# Interface mutations in a nanobody designed against a bacterial acylphosphatase

The starting design is a nanobody (VHH) that lays CDR2 and the adjoining framework along a strand of a bacterial acylphosphatase, while CDR3 reaches a neighbouring helix. All structures and outcomes here are computational predictions, untested by experiment.

Target sequence: MKEIKCKVSGKVQMVMFRDFVQRKARSLGLRGTVENLEDGSLEAVAQGKVEDLETLIEHLHKGPFLARVLRVDVSWREPNEEFQGFKIIY

Starting nanobody: QVQLVESGGGLVQAGGSLRLSCAASGRTFSTFTLGWFRQAQGKEREFVATITSDGITTYYTNSVKGRFTISRDDATNTVYLQMNSLKPEDTAIYYCAAREGPRLKGAISPSGYSYWGQGTQVTVSS

This is the structural model for those sequences.
Amino acid sequence: MKEIKCKVSGKVQMVMFRDFVQRKARSLGLRGTVENLEDGSLEAVAQGKVEDLETLIEHLHKGPFLARVLRVDVSWREPNEEFQGFKIIY
Amino acid sequence: QVQLVESGGGLVQAGGSLRLSCAASGRTFSTFTLGWFRQAQGKEREFVATITSDGITTYYTNSVKGRFTISRDDATNTVYLQMNSLKPEDTAIYYCAAREGPRLKGAISPSGYSYWGQGTQVTVSS
């Protein structure tokens, strides 16, 4: 069980990216959150097995069809508290 | 087939900066995922940072996030680790590592890498 904090930069807001992340994370059984940041990037925090987290990161790298992902920064850490489900923060 | 040579290590005071370089010979790096690992005395080799072959995705271990930056220059077949705000716990031998292809699966484990440099010592004094 590990945790990742990801910052996704590029054309990543207003392209249904948060919905895309939530769907992929839920299908992988991951817990966490995704939100748009004021600087135009997207932040995802996810907890789960390393293999499933790596799969989520591959989805972030690609992004949904309308997005243009220029950068994905990932910090790997131990989880402090478990999240409940995978939620979009508005 | 690929030889990796690290440089840029040394002794530095806490709060200081170093830039590690890792140069490849033999083949171009453009298809390789590249990483930095470190090993402190008496400890296992641990993941520090990784960058994908296209340069888009970077991994960092949490203890170095915001302080260390990995980058690559495919024209010179070199990967860098810029280390800022160094702490004594960063003291270790730092190893450059390479693996073929763009995939990140297994990239935080030493076993995911096929090529390794000899290491360069970084010592951070208080």

Numbering is sequential along each chain, with no antibody scheme. Binder I56, T58, Y60 and N62 form backbone hydrogen bonds with target V72, V74 and W76, and binder K65 forms a salt bridge with target D73. On the helix, CDR2 surrounds target H61 and CDR3 meets target E54. Each candidate derives from the best design so far, the incumbent, and is compared with it. All mutations are in the binder.

## 1. T52I

In CDR2, T52 rests against target H61. Once T52I is made, the predicted interaction is severely undermined. No reliable pose emerges, so the cause is uncertain; the site may need threonine's hydroxyl or smaller size.

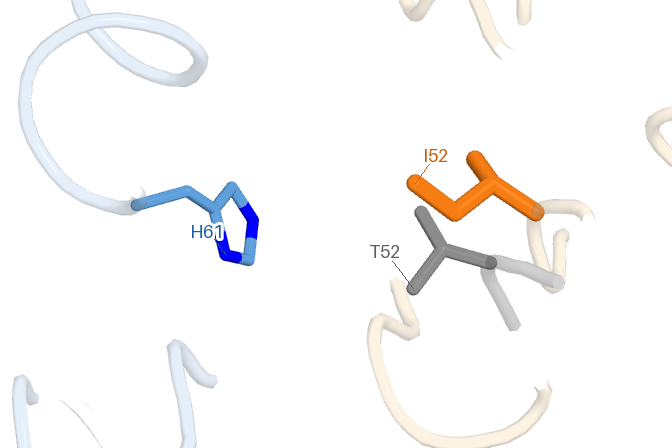
T52I beside target H61, with the old side chain gray, the new one orange and target residues blue. Each close-up shows one of several predicted models, with close polar atoms joined by dashes; the text follows the consensus of the predictions, so the two can differ.

## 2. K105H+A107L

In CDR3, K105 lies against target E54, which A107 only grazes. Our model suggests that K105H+A107L enhances recognition, and it becomes the incumbent. H105 contacts target E51, E54, T55 and E58, hydrogen bonding to E54 and E58, while L107 stays peripheral. Binder L104 gains contact with target E58, and binder T57 loses its hydrogen bond to target H61. The imidazole plausibly suits this acidic helix face, although neither mutation is tested alone.

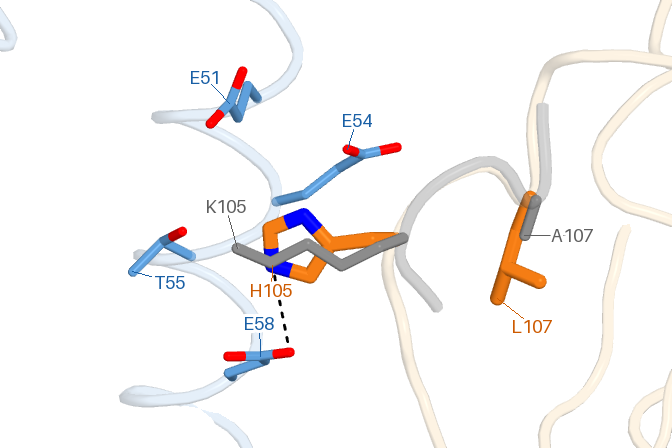
K105H+A107L with target E51, E54, T55 and E58.

## 3. T57R

T57 in CDR2 touches target V72. The computed verdict on T57R is strongly detrimental. The complex cannot be placed with confidence, perhaps because a long, charged side chain fits poorly between helix and strand.

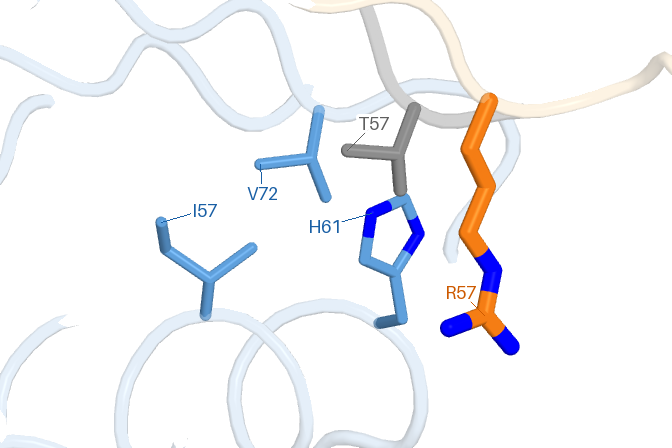
T57R with target I57, H61 and V72.

## 4. I56W

I56 in CDR2 contacts target H61 and R71 and pairs with the backbone of target V72. With I56W in place, the modelled interaction is greatly weakened. No dependable pose remains, and the indole may be too bulky here.

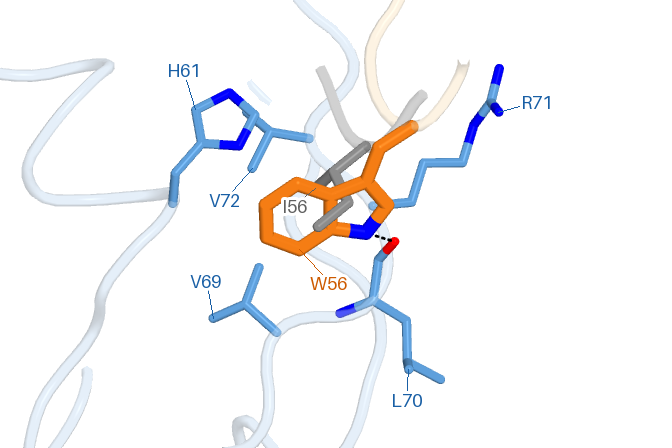
I56W with target H61, V69, L70, R71 and V72.

## 5. D54L+G55Y

In CDR2, D54 hydrogen bonds to target H61, while G55 has no persistent contact. The model suggests that D54L+G55Y severely hinders recognition. The binding geometry becomes uncertain. Leucine cannot supply the hydrogen bond and tyrosine may strain the turn, but their effects cannot be separated.

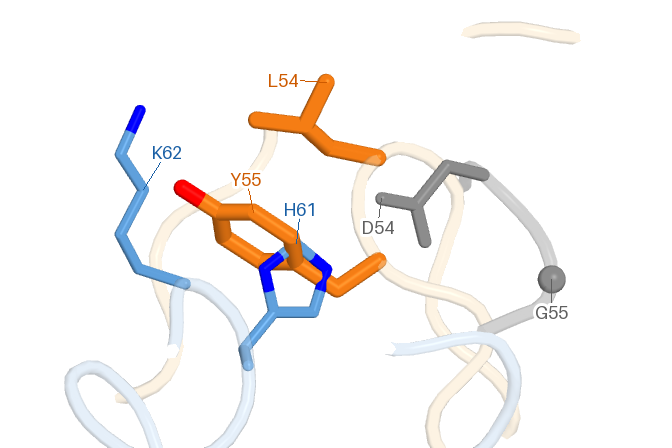
D54L+G55Y superimposed on the incumbent's pose, with target H61 and K62.

## 6. L34M

L34 in CDR1 makes no lasting target contact. L34M is predicted to be inconsequential and is not retained. Methionine also stays off the interface, which probably explains the indifference.

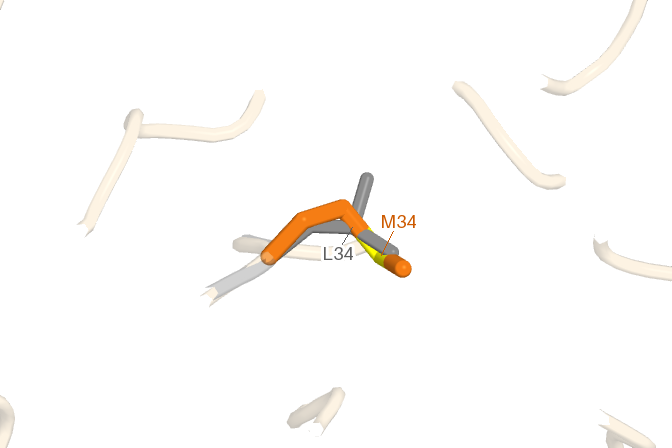
L34M, with no target residue near enough to draw.

## 7. D54L+I108H

D54 bonds to target H61, and I108 in CDR3 sits against target V50 and W76. Once D54L+I108H is made, the predicted interaction deteriorates sharply. No credible pose is found. Losing the hydrogen bond, placing a polar ring on a hydrophobic patch, or both could be responsible.

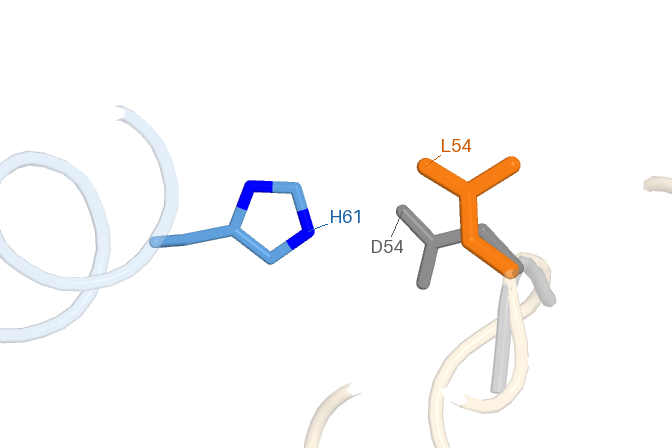
D54L superimposed on the incumbent's pose, with target H61.

## 8. G55R

G55 lies between two contacting CDR2 residues without engaging the target itself. Our model suggests that G55R greatly hinders recognition. Arginine finds no stable partner, although binder T57 gains a hydrogen bond to target H61 and binder L104 also reaches that histidine. These contacts do not explain the loss; the turn may require glycine's backbone freedom.

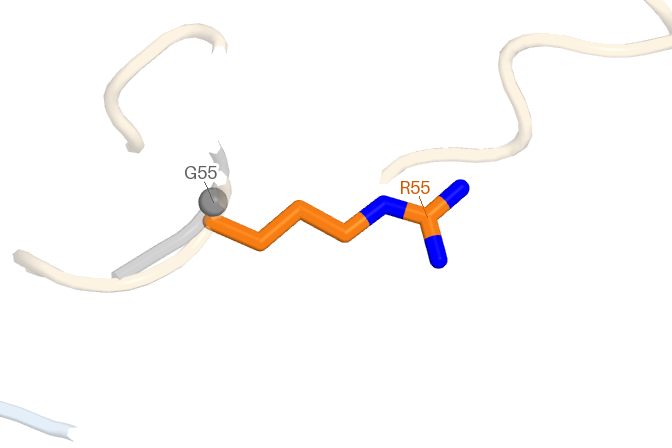
G55R, with no target residue within drawing range.

## 9. T58Q

T58 in CDR2 pairs with the backbone of target V72 and V74 and hydrogen bonds to target D73. The computed verdict on T58Q is neutral, and the incumbent stands. Glutamine keeps the backbone pairing and bonds to target R71 in place of D73, apparently an even exchange.

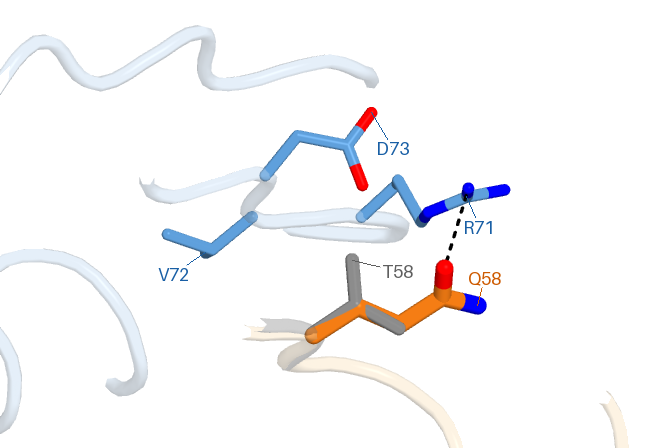
T58Q with target R71, V72 and D73.

## 10. T57S

T57S removes a methyl group from the residue resting on target V72. Once it is made, the modelled interaction is badly undermined. Serine still touches target V72 and bonds to its backbone, and new hydrogen bonds join binder Y59 to target H61 and the binder L107 backbone to target E54. However, binder D54 and I56 release target H61, and I56 loses its backbone pairing. A β-branched residue at position 57 may hold this segment in register.

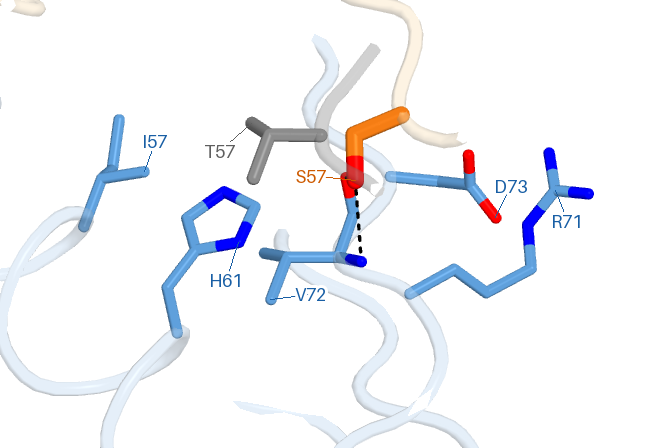
T57S with target I57, H61, R71, V72 and D73.

## 11. R103S

R103 in CDR3 has no consistent target partner. The model suggests that R103S enhances recognition, and the mutation is carried forward. Serine has no partner either, so contacts do not explain the gain; an effect on loop conformation is possible.

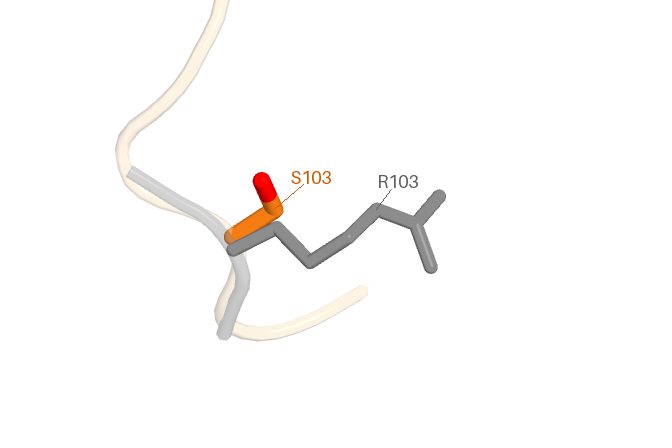
R103S, with no target residue close enough to show.

## 12. H105G

H105 hydrogen bonds to target E54 and E58 and also contacts target T55. H105G is predicted to be highly detrimental. The pose is no longer well defined, consistent with the side chain anchoring CDR3 to the helix, though added flexibility may contribute.

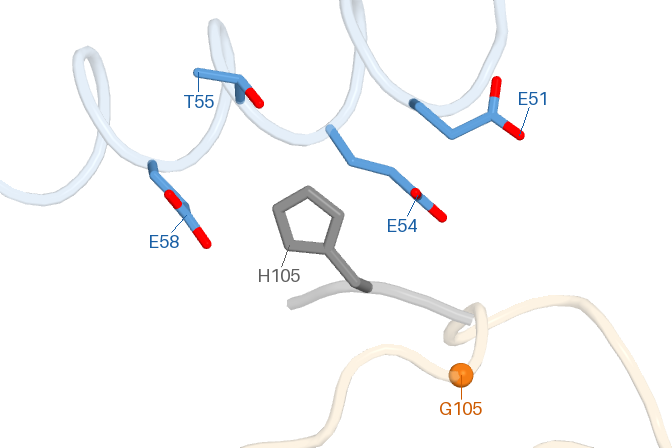
H105G superimposed on the incumbent's pose, with target E51, E54, T55 and E58.

## 13. L104H

L104 in CDR3 leans on target I57 and E58. With L104H in place, the predicted interaction is much weaker. Histidine keeps target E58 but exchanges target I57 for H61, suggesting that the nonpolar contact with the isoleucine matters.

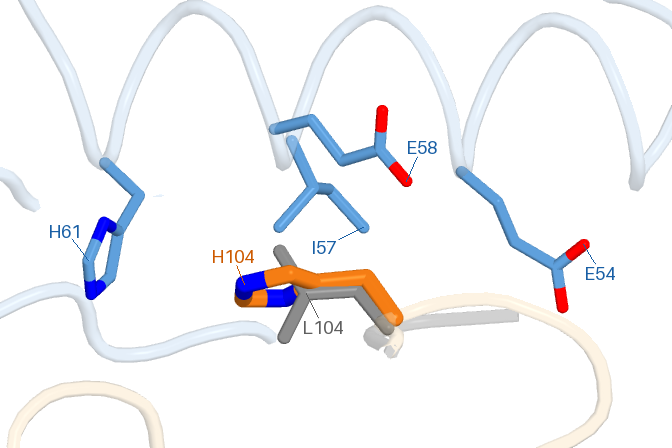
L104H with target E54, I57, E58 and H61.

## 14. I56F+T57V

The I56 side chain contacts target H61 and R71, and T57 contacts target V72. Our model suggests that I56F+T57V leaves recognition essentially unchanged, so the incumbent stays. F56 retains only its backbone pairing, V57 adds contact with target H61, and binder D54 loses its bond to that histidine. Gains and losses may cancel.

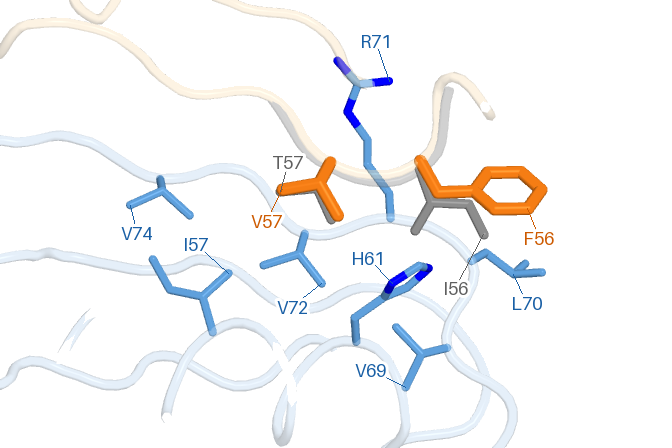
I56F+T57V with target I57, H61, V69, L70, R71, V72 and V74.

## 15. L107I

L107 only brushes target E54. The computed verdict on L107I is strongly detrimental. Isoleucine is equally peripheral, but binder Y59 loses target W76, while binder T52 and T57 engage target H61 and the binder L104 backbone bonds to target E58. Branching nearer the backbone may shift CDR3 at the expense of aromatic packing.

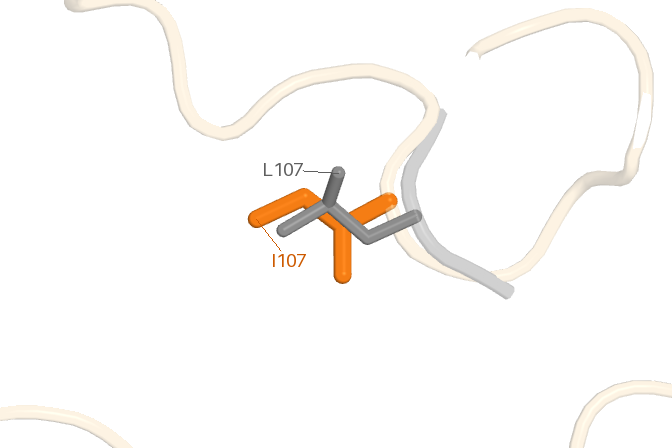
L107I, with no target residue near enough to draw.

## 16. T57V

T57V alone swaps a hydroxyl for a methyl beside target V72. Once it is made, the predicted interaction is strengthened, giving a new incumbent. Valine contacts both target H61 and V72, probably preserving threonine's branched shape while better matching nonpolar surroundings. This implies that I56F offsets the benefit in candidate 14.

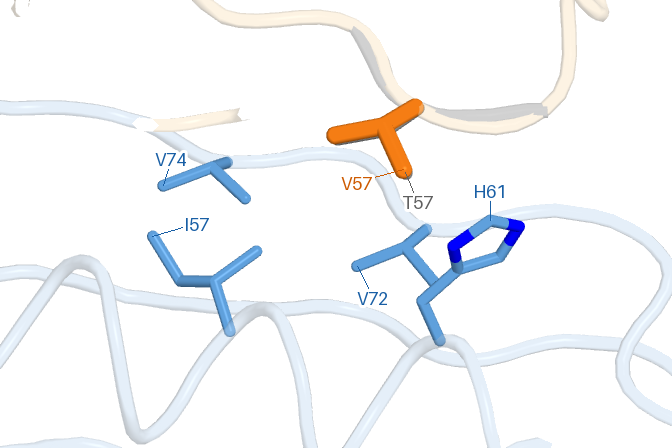
T57V with target I57, H61, V72 and V74.

## 17. Y59F

Y59 in CDR2 nestles against target I57, V74 and W76. The model suggests that Y59F has little effect on recognition, and it is not adopted. Phenylalanine keeps these contacts, and binder H105 adds one with target E51. The ring appears to matter more than the hydroxyl.

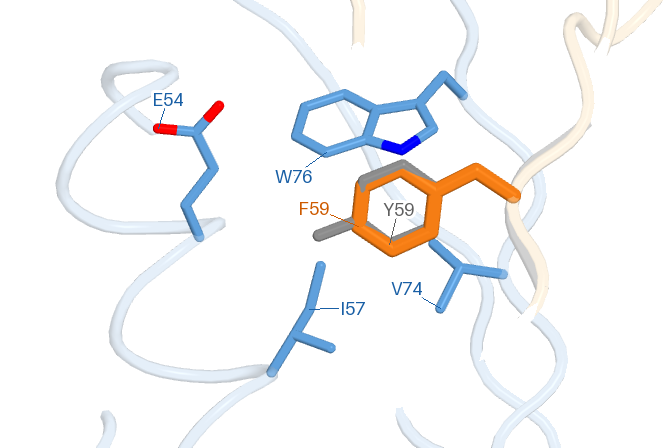
Y59F with target E54, I57, V74 and W76.

## 18. D54S+T58Q

D54 bonds to target H61, and T58 to target D73 and the strand backbone. D54S+T58Q is predicted to be detrimental. Q58 keeps the backbone pairing and both touches and bonds to target R71, but S54 disengages and binder I56 loses target H61. Because T58Q alone is neutral in an earlier incumbent, D54S is the likelier cause.

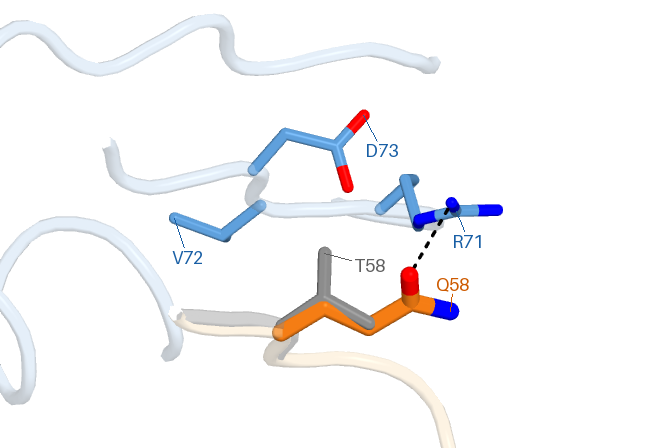
T58Q with target R71, V72 and D73.

## 19. G55L+I108T

G55 has no regular partner, whereas I108 contacts target V50 and W76. Once G55L+I108T is made, the modelled interaction is undermined. L55 remains unengaged, T108 keeps only target W76, and binder I56 gains target L70. Reduced hydrophobic coverage or loss of the glycine could each account for the decline.

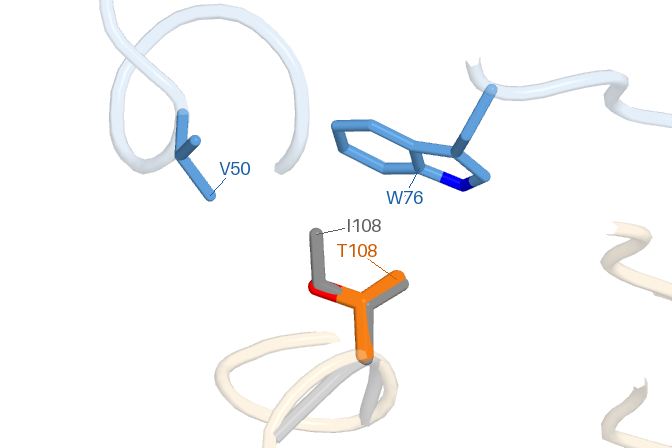
I108T with target V50 and W76.

## Final design and target preferences

The best design is candidate 16, carrying T57V+R103S+K105H+A107L. It is predicted to be far better than the starting design, with a confidently modelled interface.

Final nanobody: QVQLVESGGGLVQAGGSLRLSCAASGRTFSTFTLGWFRQAQGKEREFVATITSDGIVTYYTNSVKGRFTISRDDATNTVYLQMNSLKPEDTAIYYCAAREGPSLHGLISPSGYSYWGQGTQVTVSS

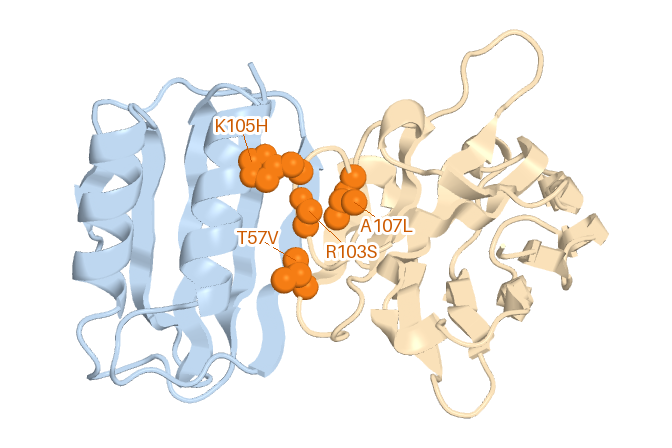
The final complex, with the target pale blue, the binder pale orange and side chains differing from the start as orange spheres.

The predictions favor a binder that grips both strand and helix. Backbone bonds from binder positions 56, 58, 60 and 62 secure the strand, supported by the salt bridge from binder K65 to target D73. Position 58 accepts threonine or glutamine. Nonpolar packing is best served by isoleucine at 56, compact β-branched valine at 57, tyrosine or phenylalanine at 59, leucine at 104 and probably isoleucine at 108.

Along the helix, the predictions favor binder H105 against target E54 and E58, and probably binder D54 against target H61, although positions 54 and 108 change only in paired mutations. Residues with little direct contact also count, with glycine preferred at 55, serine over arginine at 103, and leucine over isoleucine at 107.

The changes to avoid, on these predictions, are isoleucine at 52, aromatic bulk at 56, arginine or serine at 57, histidine at 104 and removal of the side chain at 105.